# Fitting a nanobody to a charged helical surface

Charged side chains on an exposed helix are already well served by water. A binder that covers them has to replace those interactions with polar partners of its own, while also finding nonpolar surface to rest against. That is the problem posed by this site on a response regulator receiver domain-containing protein from Mucilaginibacter, where glutamate, lysine and arginine lie among aromatic rings and small hydrophobic side chains.

Target sequence: MKKILLVDDNLDIVQIVEEVLAYEGFEVKAEMSGYGLIAIAEEYLPDLVILDYRLGDGNGGELCQQMKTCTALKHIPVIIFSAYIQPGSDLSDFGCDEVILKPFDLEVLAETVKRLLYRNAVKL

Starting nanobody: QVQLVESGGGLAKPGGSLRLSCVATGTISKRYFMGWYRQAPGKDRELVAEIGSAGLIYYADSVKGRFTISRDDAKNAVYLQMSDLKSEDTAVYYCNILEFVSTRGSIEVYSYWGQGTRVTVSS

Computed backbone of the complex, before any changes:
């Protein structure tokens, strides 16, 4: 079973995303805060991480960058949730694999997760 | 058992256009990507474009702005409109389905291929 770590300080977002991804057959661990995220991820070893860009105690883009510099975590795909793309913010600046704008379509979220988790499943 | 039939390949001049079609028959879940891969002689097969059942689209960098993928769920078909063709687009193009089947907290992934349709771009 593929494991997803979700970080968003909006309980409504956490509840609906957790429900949708669990329905799709994923294990979901949800955190309301980015505090201590690197340690949590090193213990949980998720197959994919979803980070809200604006967290009450931090910045999801900076957390993504920290993950991508950590040897144990750098290969894990990261999706960033954002209400909008700010000037000077860029996918390449944080090293994330995908950005999903809020409000988002739940089926598109599920497809994005599957694409990132299974993008190398196609073989000759 | 899923079968894929491609059509629309052939000869084109640089700057020309071709439209590839692929029709799937058989029983498929509602959760799958349809797409196009290509393989030039002596090279590995590479993803060209794909489209998910909820409309998520991907294009390889080499074809962005020149190729357009679309699907028709009523016909179980996927199309690749190729425009501004270049010699480096010469390859055998393969239709692919990547199917996701959810069972009791598990996802199984199945891949299905067509026979391929040749595209040749030359002056």
């Amino acid at each position: 079973m593929k494991k997803i770590l979700l970080v968003d300080d909006n309980l409504d977002i956490v509840q609906i995303v957790e429900e949708v991804l669990a329905y799709e057959g994923f294990e979901v661990k949800a955190e309301m805060s980015g505090y201590g995220l690197i340690a949590i991820a090193e213990e949980y070893l998720p197959d994919l991480v979803i980070l809200d860009y604006r967290l009450g105690d931090g910045n999801g883009g900076e957390l993504c960058q920290q993950m991508k510099t950590c040897t144990a975590l750098k290969h894990i795909p990261v999706i960033i949730f954002s209400a909008y793309i700010q000037p000077g913010s860029d996918l390449s600046d944080f090293g994330c694999d995908e950005v999903i704008l809020k409000p988002f379509d739940l089926e598109v979220l599920a497809e994005t997760v599957k694409r990132l988790l299974y993008r190398n499943a196609v073989k000759l | 058992q899923v079968q894929l039939v491609e059509s629309g390949g052939g000869l084109a001049k640089p700057g020309g256009s071709l439209r590839l079609s692929c029709v799937a028959t058989g029983t498929i879940s509602k959760r799958y990507f349809m797409g196009w891969y290509r393989q030039a002689p002596g090279k590995d097969r590479e993803l060209v474009a794909e489209i998910g059942s909820a409309g998520l689209i991907y294009y390889a960098d080499s074809v962005k702005g020149r190729f357009t993928i679309s699907r028709d769920d009523a016909k179980n078909a996927v199309y690749l409109q190729m425009s501004d063709l270049k010699s480096e687009d010469t390859a055998v193009y393969y239709c692919n389905i990547l199917e996701f089947v959810s069972t009791r907290g598990s996802i199984e992934v199945y891949s299905y291929w067509g026979q391929g349709t040749r595209v040749t771009v030359s002056s």

Every verdict on binding here comes from a computed assessment of a modelled structure, with nothing measured. Each mutant is built on the best design so far, called the reference, and compared with it. Numbering runs sequentially along each chain and follows no antibody scheme. All mutations are in the nanobody, whose binding loops are CDR1, CDR2 and CDR3.

## 1. F33->Y, S53->D, L98->D

This mutant adds a hydroxyl to F33 in CDR1 and puts acids at S53 in CDR2 and L98 in CDR3. The starting design has no reliable placement on the target, so the old contacts are unknown.

The result is a predicted loss. The mutant cannot be placed reliably either, which leaves no contacts to explain it.

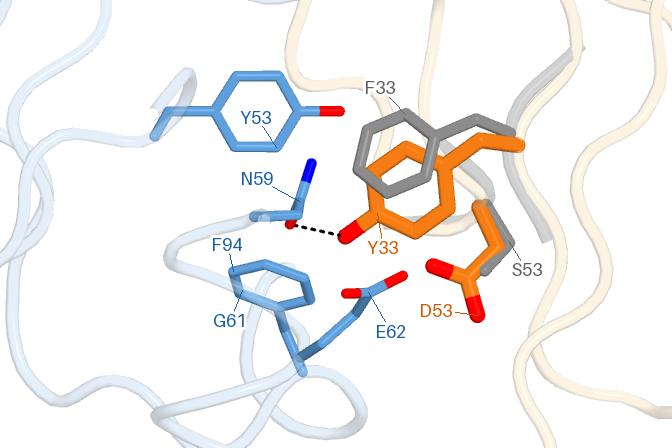
F33->Y and S53->D near target Y53, E62 and F94, with the old binder laid onto the new pose, old side chains in gray, new ones in orange and target residues in blue. These views use one predicted model apiece and draw its polar contacts as dashes; the text counts only contacts that most of the models share.

## 2. Y58->L

In CDR2, the aromatic Y58, whose contacts are likewise unknown, becomes a smaller leucine.

A large predicted gain follows, and this mutant becomes the reference. The nanobody now takes a definite position, with L58 just grazing target R115. Leucine may be easier to accommodate there, though so light a contact hardly explains the size of the gain.

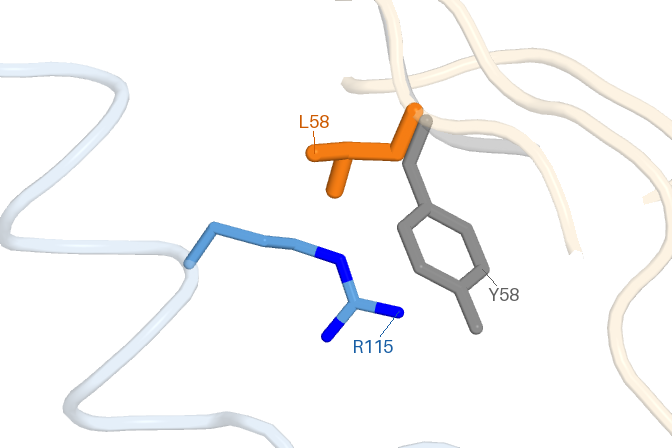
Y58->L beside target R115.

## 3. A54->V, G105->R, I107->V

A54 in CDR2 nestles against target E107, V108 and E111, and its backbone hydrogen bonds to E111. In CDR3, G105 brushes target M1 and G25, while I107 rests on target F26 and Y118.

Together the mutations bring a large predicted loss, and the placement becomes uncertain. A branched valine may crowd the snug site at 54, but either CDR3 mutation could also be responsible.

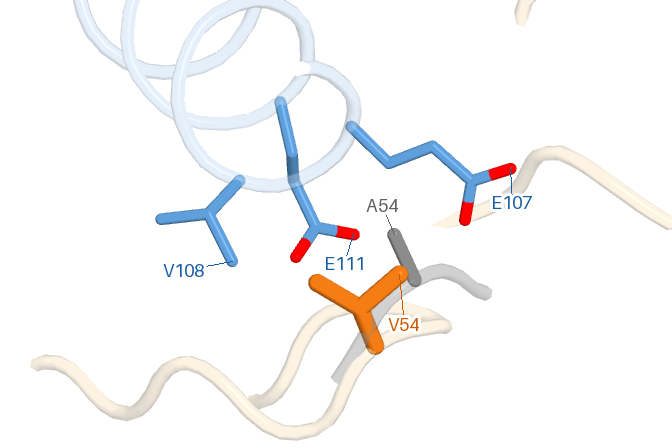
A54->V with target E107, V108 and E111.

## 4. I107->P

Here I107 changes alone, so proline replaces the CDR3 side chain that lies against target F26 and Y118.

The predicted loss is large, with no trustworthy pose left. Proline shortens the side chain and restricts the backbone, which the loop in its present form may not tolerate.

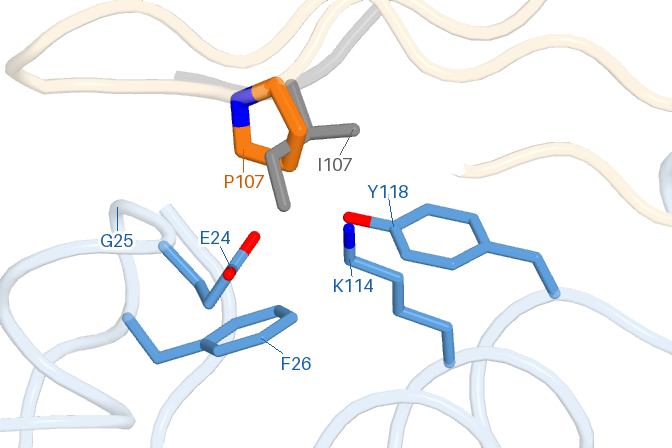
I107->P near target G25, F26 and Y118.

## 5. S102->V

S102 in CDR3 makes no lasting contact with the target. Valine replaces its small polar side chain with a branched, nonpolar one.

This gives a large predicted loss and an unsettled complex. No lost contact at 102 accounts for it, so an effect on the shape of this version of CDR3 is one possibility.

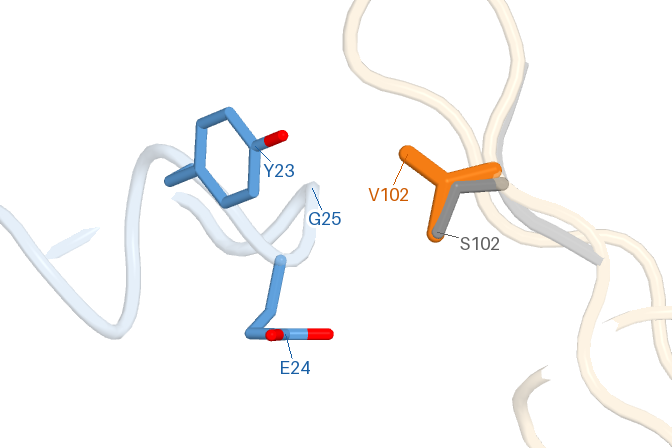
S102->V near target Y23, E24 and G25.

## 6. G55->A, L56->R, I107->M

In CDR2, G55 and L56 both hydrogen bond to target E111 through their backbones, and L56 leans on target E111 and T112. The accompanying CDR3 mutation puts methionine where I107 meets target F26 and Y118.

The mutant suffers a large predicted loss and has no dependable pose. Losing glycine's flexibility could distort the turn around E111, and arginine could repel target R115, but neither effect is isolated.

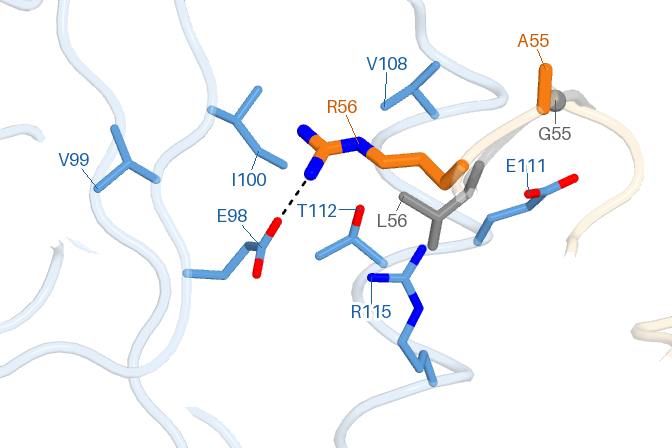
L56->R and G55->A near target V108, E111, T112 and R115.

## 7. V109->I, S111->G

Late in CDR3, V109 sits against target Y118 and A121, and binder S111 lightly meets target V122. The first grows by a carbon, and the second loses its side chain.

The outcome is a large predicted loss, without a credible placement. Extra bulk or a looser backbone might be the cause.

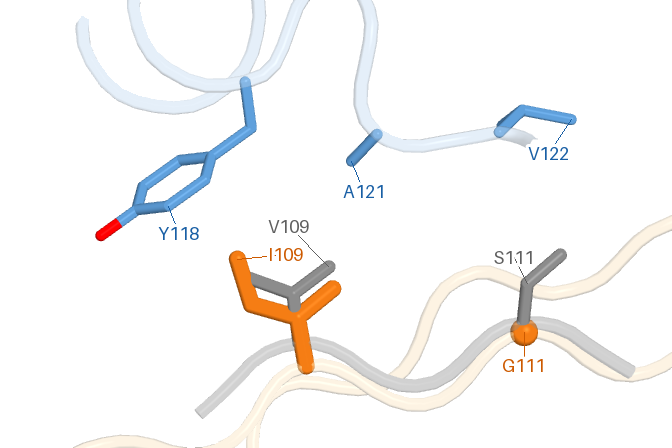
V109->I and S111->G near target Y118, A121 and V122, with the mutant laid onto the reference pose.

## 8. I57->E

I57 lies in CDR2 and has no consistent target partner. Glutamate makes this hydrophobic position negatively charged.

A large predicted loss results, and the pose is no longer clear. Target contacts offer no explanation, although isoleucine may help support the nanobody's own structure.

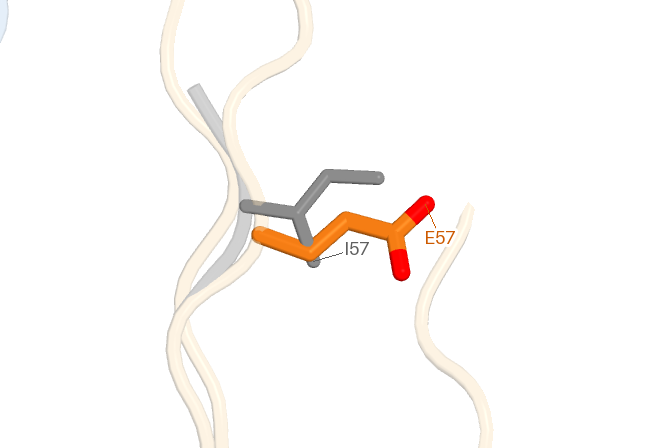
I57->E, with no target residue close enough to be drawn.

## 9. F33->L, A54->M, G105->Y

The F33 ring in CDR1 lies against target E111 and R115. A54 fits beside target E107, V108 and E111, and G105 skims target M1 and G25.

This combination produces a large predicted loss and cannot be placed with confidence. As in mutant 3, both 54 and 105 grow, which suggests limited room at one of them without showing which.

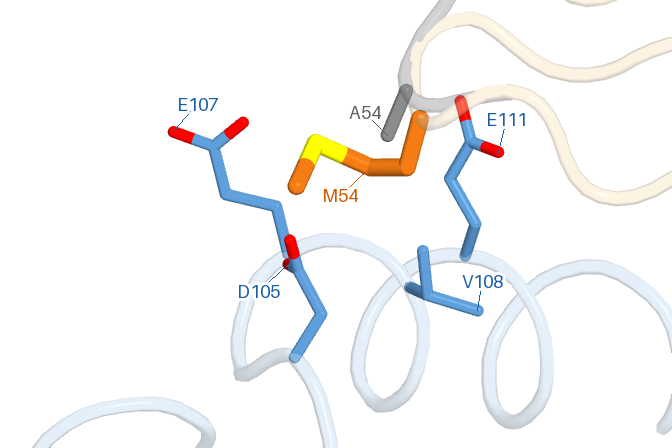
A54->M near target E107, V108 and E111, with the mutant laid onto the reference pose.

## 10. I107->R

A long, positively charged arginine takes the place of I107, the CDR3 partner of target F26 and Y118.

The prediction is a large loss, with no well-defined complex. Charge may suit this aromatic patch poorly, especially with target K114 nearby. Uncharged proline also loses on this reference, however, so shape probably matters too.

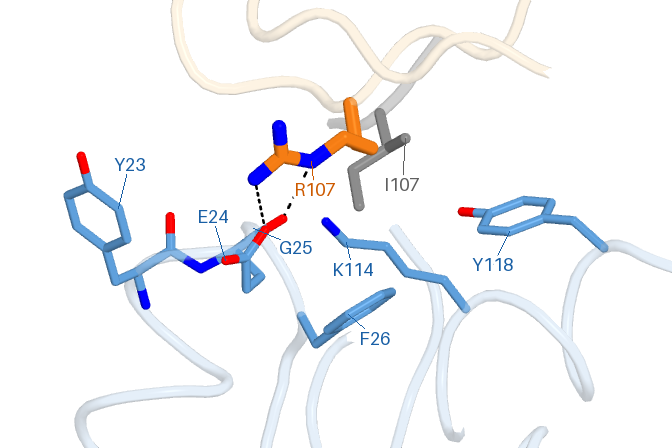
I107->R near target F26, K114 and Y118.

## 11. Y32->D, G52->K

Y32 in CDR1 and G52 in CDR2 each make glancing contact with target E111. One becomes acidic and the other basic.

The pair yields a large predicted loss and leaves the placement in doubt. Aspartate might repel E111, while lysine, despite its complementary charge, might not fit where glycine sits.

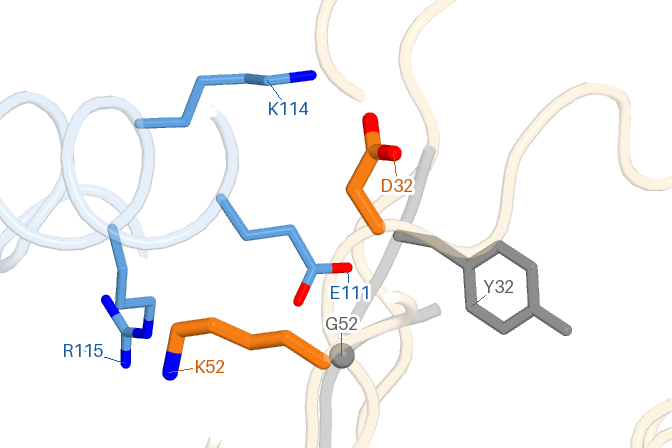
G52->K and Y32->D near target E111, K114 and R115, with the mutant laid onto the reference pose.

## 12. K30->R, L56->T, S106->P

Neither K30 in CDR1 nor S106 in CDR3 holds a steady target contact. L56 in CDR2 touches target E111 and T112, with a backbone hydrogen bond to E111.

This is a predicted gain, and all three mutations join L58 in the reference. T56 rests against target V108 and E111 and hydrogen bonds to E111 and R115 through both backbone and side chain. R30 and P106 find no regular partner. Elsewhere, binder L98 shifts from target R115 to A121, and I107 leaves target Y118.

Threonine's hydroxyl can both donate and accept hydrogen bonds, which suits a spot between an acid and a base. That is a plausible source of the gain, though the other mutations may contribute, for instance by proline stiffening CDR3.

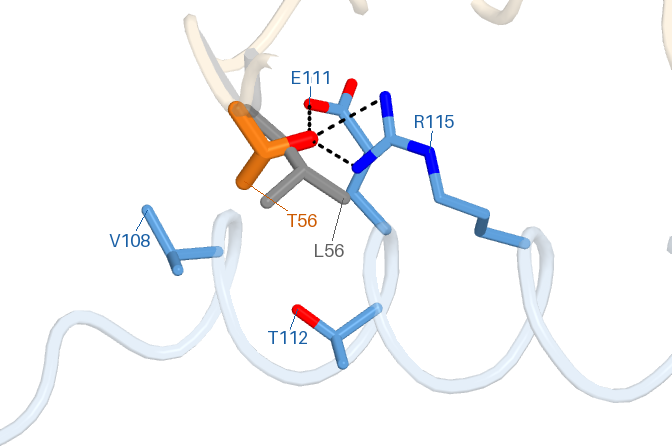
L56->T with target V108, E111, T112 and R115.

## 13. F33->Y, L58->W

F33 and L58 both press against target R115, and F33 also meets target E111. The mutant adds a hydroxyl to the first and a bulky indole at the second.

It takes a large predicted loss, and no convincing pose remains. Crowding around R115 is a reasonable guess, from either mutation or both.

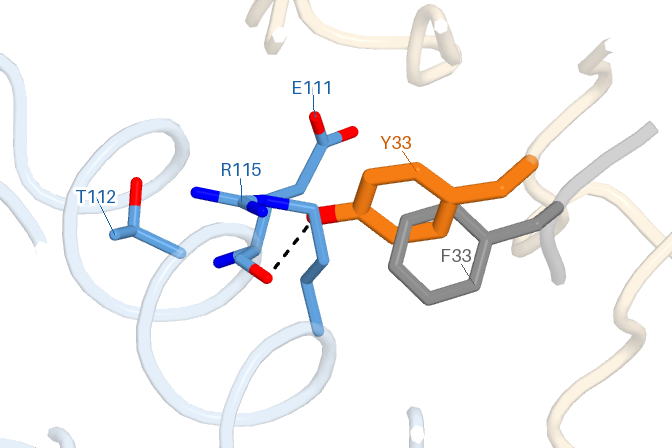
F33->Y near target E111, T112 and R115.

## 14. F33->L, L58->Y, I107->L

F33, against target E111 and R115, becomes leucine, while L58, also on R115, returns to tyrosine. I107, now touching only target F26, becomes its isomer leucine.

The net effect is a predicted loss, though the pose stays defined. L33 keeps the same partners, Y58 adds target R119, and L107 adds target K114 and Y118. Binder L47 and L98 also reach target R119 and Y118, respectively.

However, binder E50 loses its salt bridge to target R115, A54 leaves target V108, and Y37 leaves target L124. The added packing apparently fails to compensate, perhaps because a covered arginine needs its charge partner.

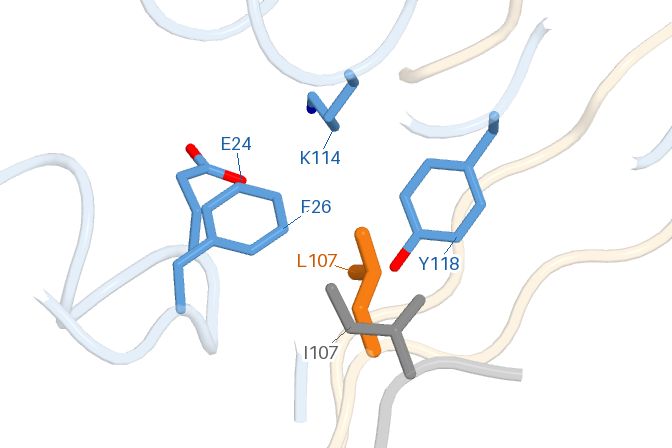
I107->L near target F26, K114 and Y118.

## 15. S102->V, I107->P

The CDR3 mutations from mutants 4 and 5 now come together on a reference carrying R30, T56 and P106. S102 has no stable target contact, and I107 lies on target F26.

They deliver a large predicted gain, and both enter the reference. V102 meets the ring of target Y23, P107 settles over target G25 and F26, and P106 now reaches target M1. Binder Y37 and L98 give up contacts with target L124 and A121, respectively.

Each mutation alone gives a large predicted loss on the earlier reference, so context matters. Adjacent prolines may fix a bend that presents valine to the target. Whether the two mutations need each other, the newer background or both is unresolved.

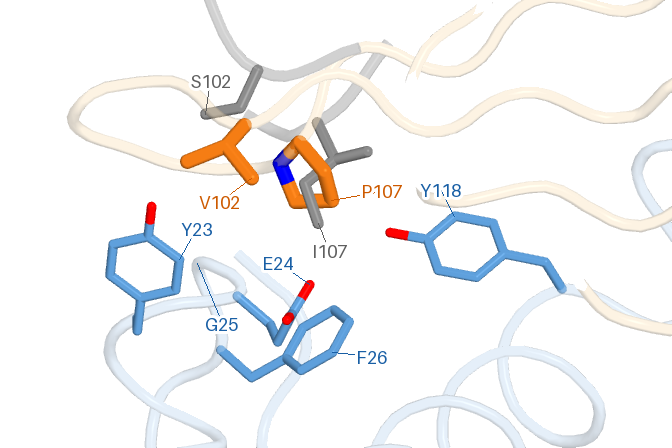
I107->P and S102->V near target Y23, G25 and F26.

## 16. S29->P

Proline goes into CDR1 at S29, which has no persistent contact with the target.

The mutation causes a large predicted loss, and the placement becomes unreliable. Contacts do not explain this, but a constrained backbone could displace the nearby binder residues R31 and F33.

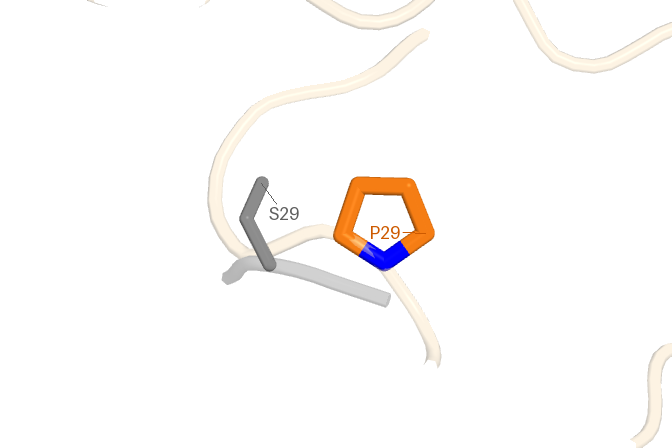
S29->P, with the mutant laid onto the reference pose and no target residue close enough to be drawn.

## What this target wants from a binder

The best design is mutant 15, a large predicted gain over the start with a confidently modelled interface. It carries K30->R, L56->T, Y58->L, S102->V, S106->P and I107->P.

Final sequence: QVQLVESGGGLAKPGGSLRLSCVATGTISRRYFMGWYRQAPGKDRELVAEIGSAGTILYADSVKGRFTISRDDAKNAVYLQMSDLKSEDTAVYYCNILEFVVTRGPPEVYSYWGQGTRVTVSS

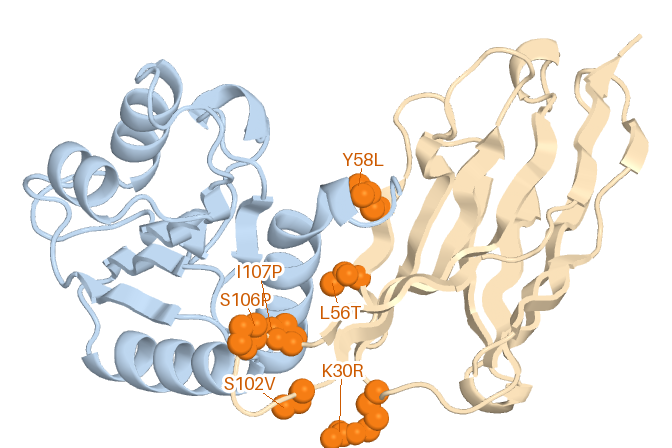
The whole final complex, with the target in pale blue, the binder in pale orange and side chains that differ from the start as orange spheres.

The predictions favor a compact CDR2 turn around target E111. Binder S53, A54, G55 and T56 all offer it backbone hydrogen bonds, supported by the hydroxyls of S53 and T56. Target R115 is best served by an acid at binder position 50, a hydroxyl at 56, and nonpolar cover from F33 and L58. Binder R31 adds a salt bridge to target E24, although it sits near the like charge of target K114.

Around this polar center, the models favor hydrophobic side chains. Binder V102, P106 and P107 cover the target patch formed by M1, Y23, G25 and F26, and are best treated as a set. F100 and V109 meet target Y118, while L98 and the framework residues Y37 and W113 gather around target V122.

The predictions argue against glutamate at 57, arginine at 107 and proline at 29. Less directly, because those mutations come in groups, they discourage larger side chains at 52, 54 and 55, bulky aromatics at 58, and trading the E50 salt bridge for extra packing.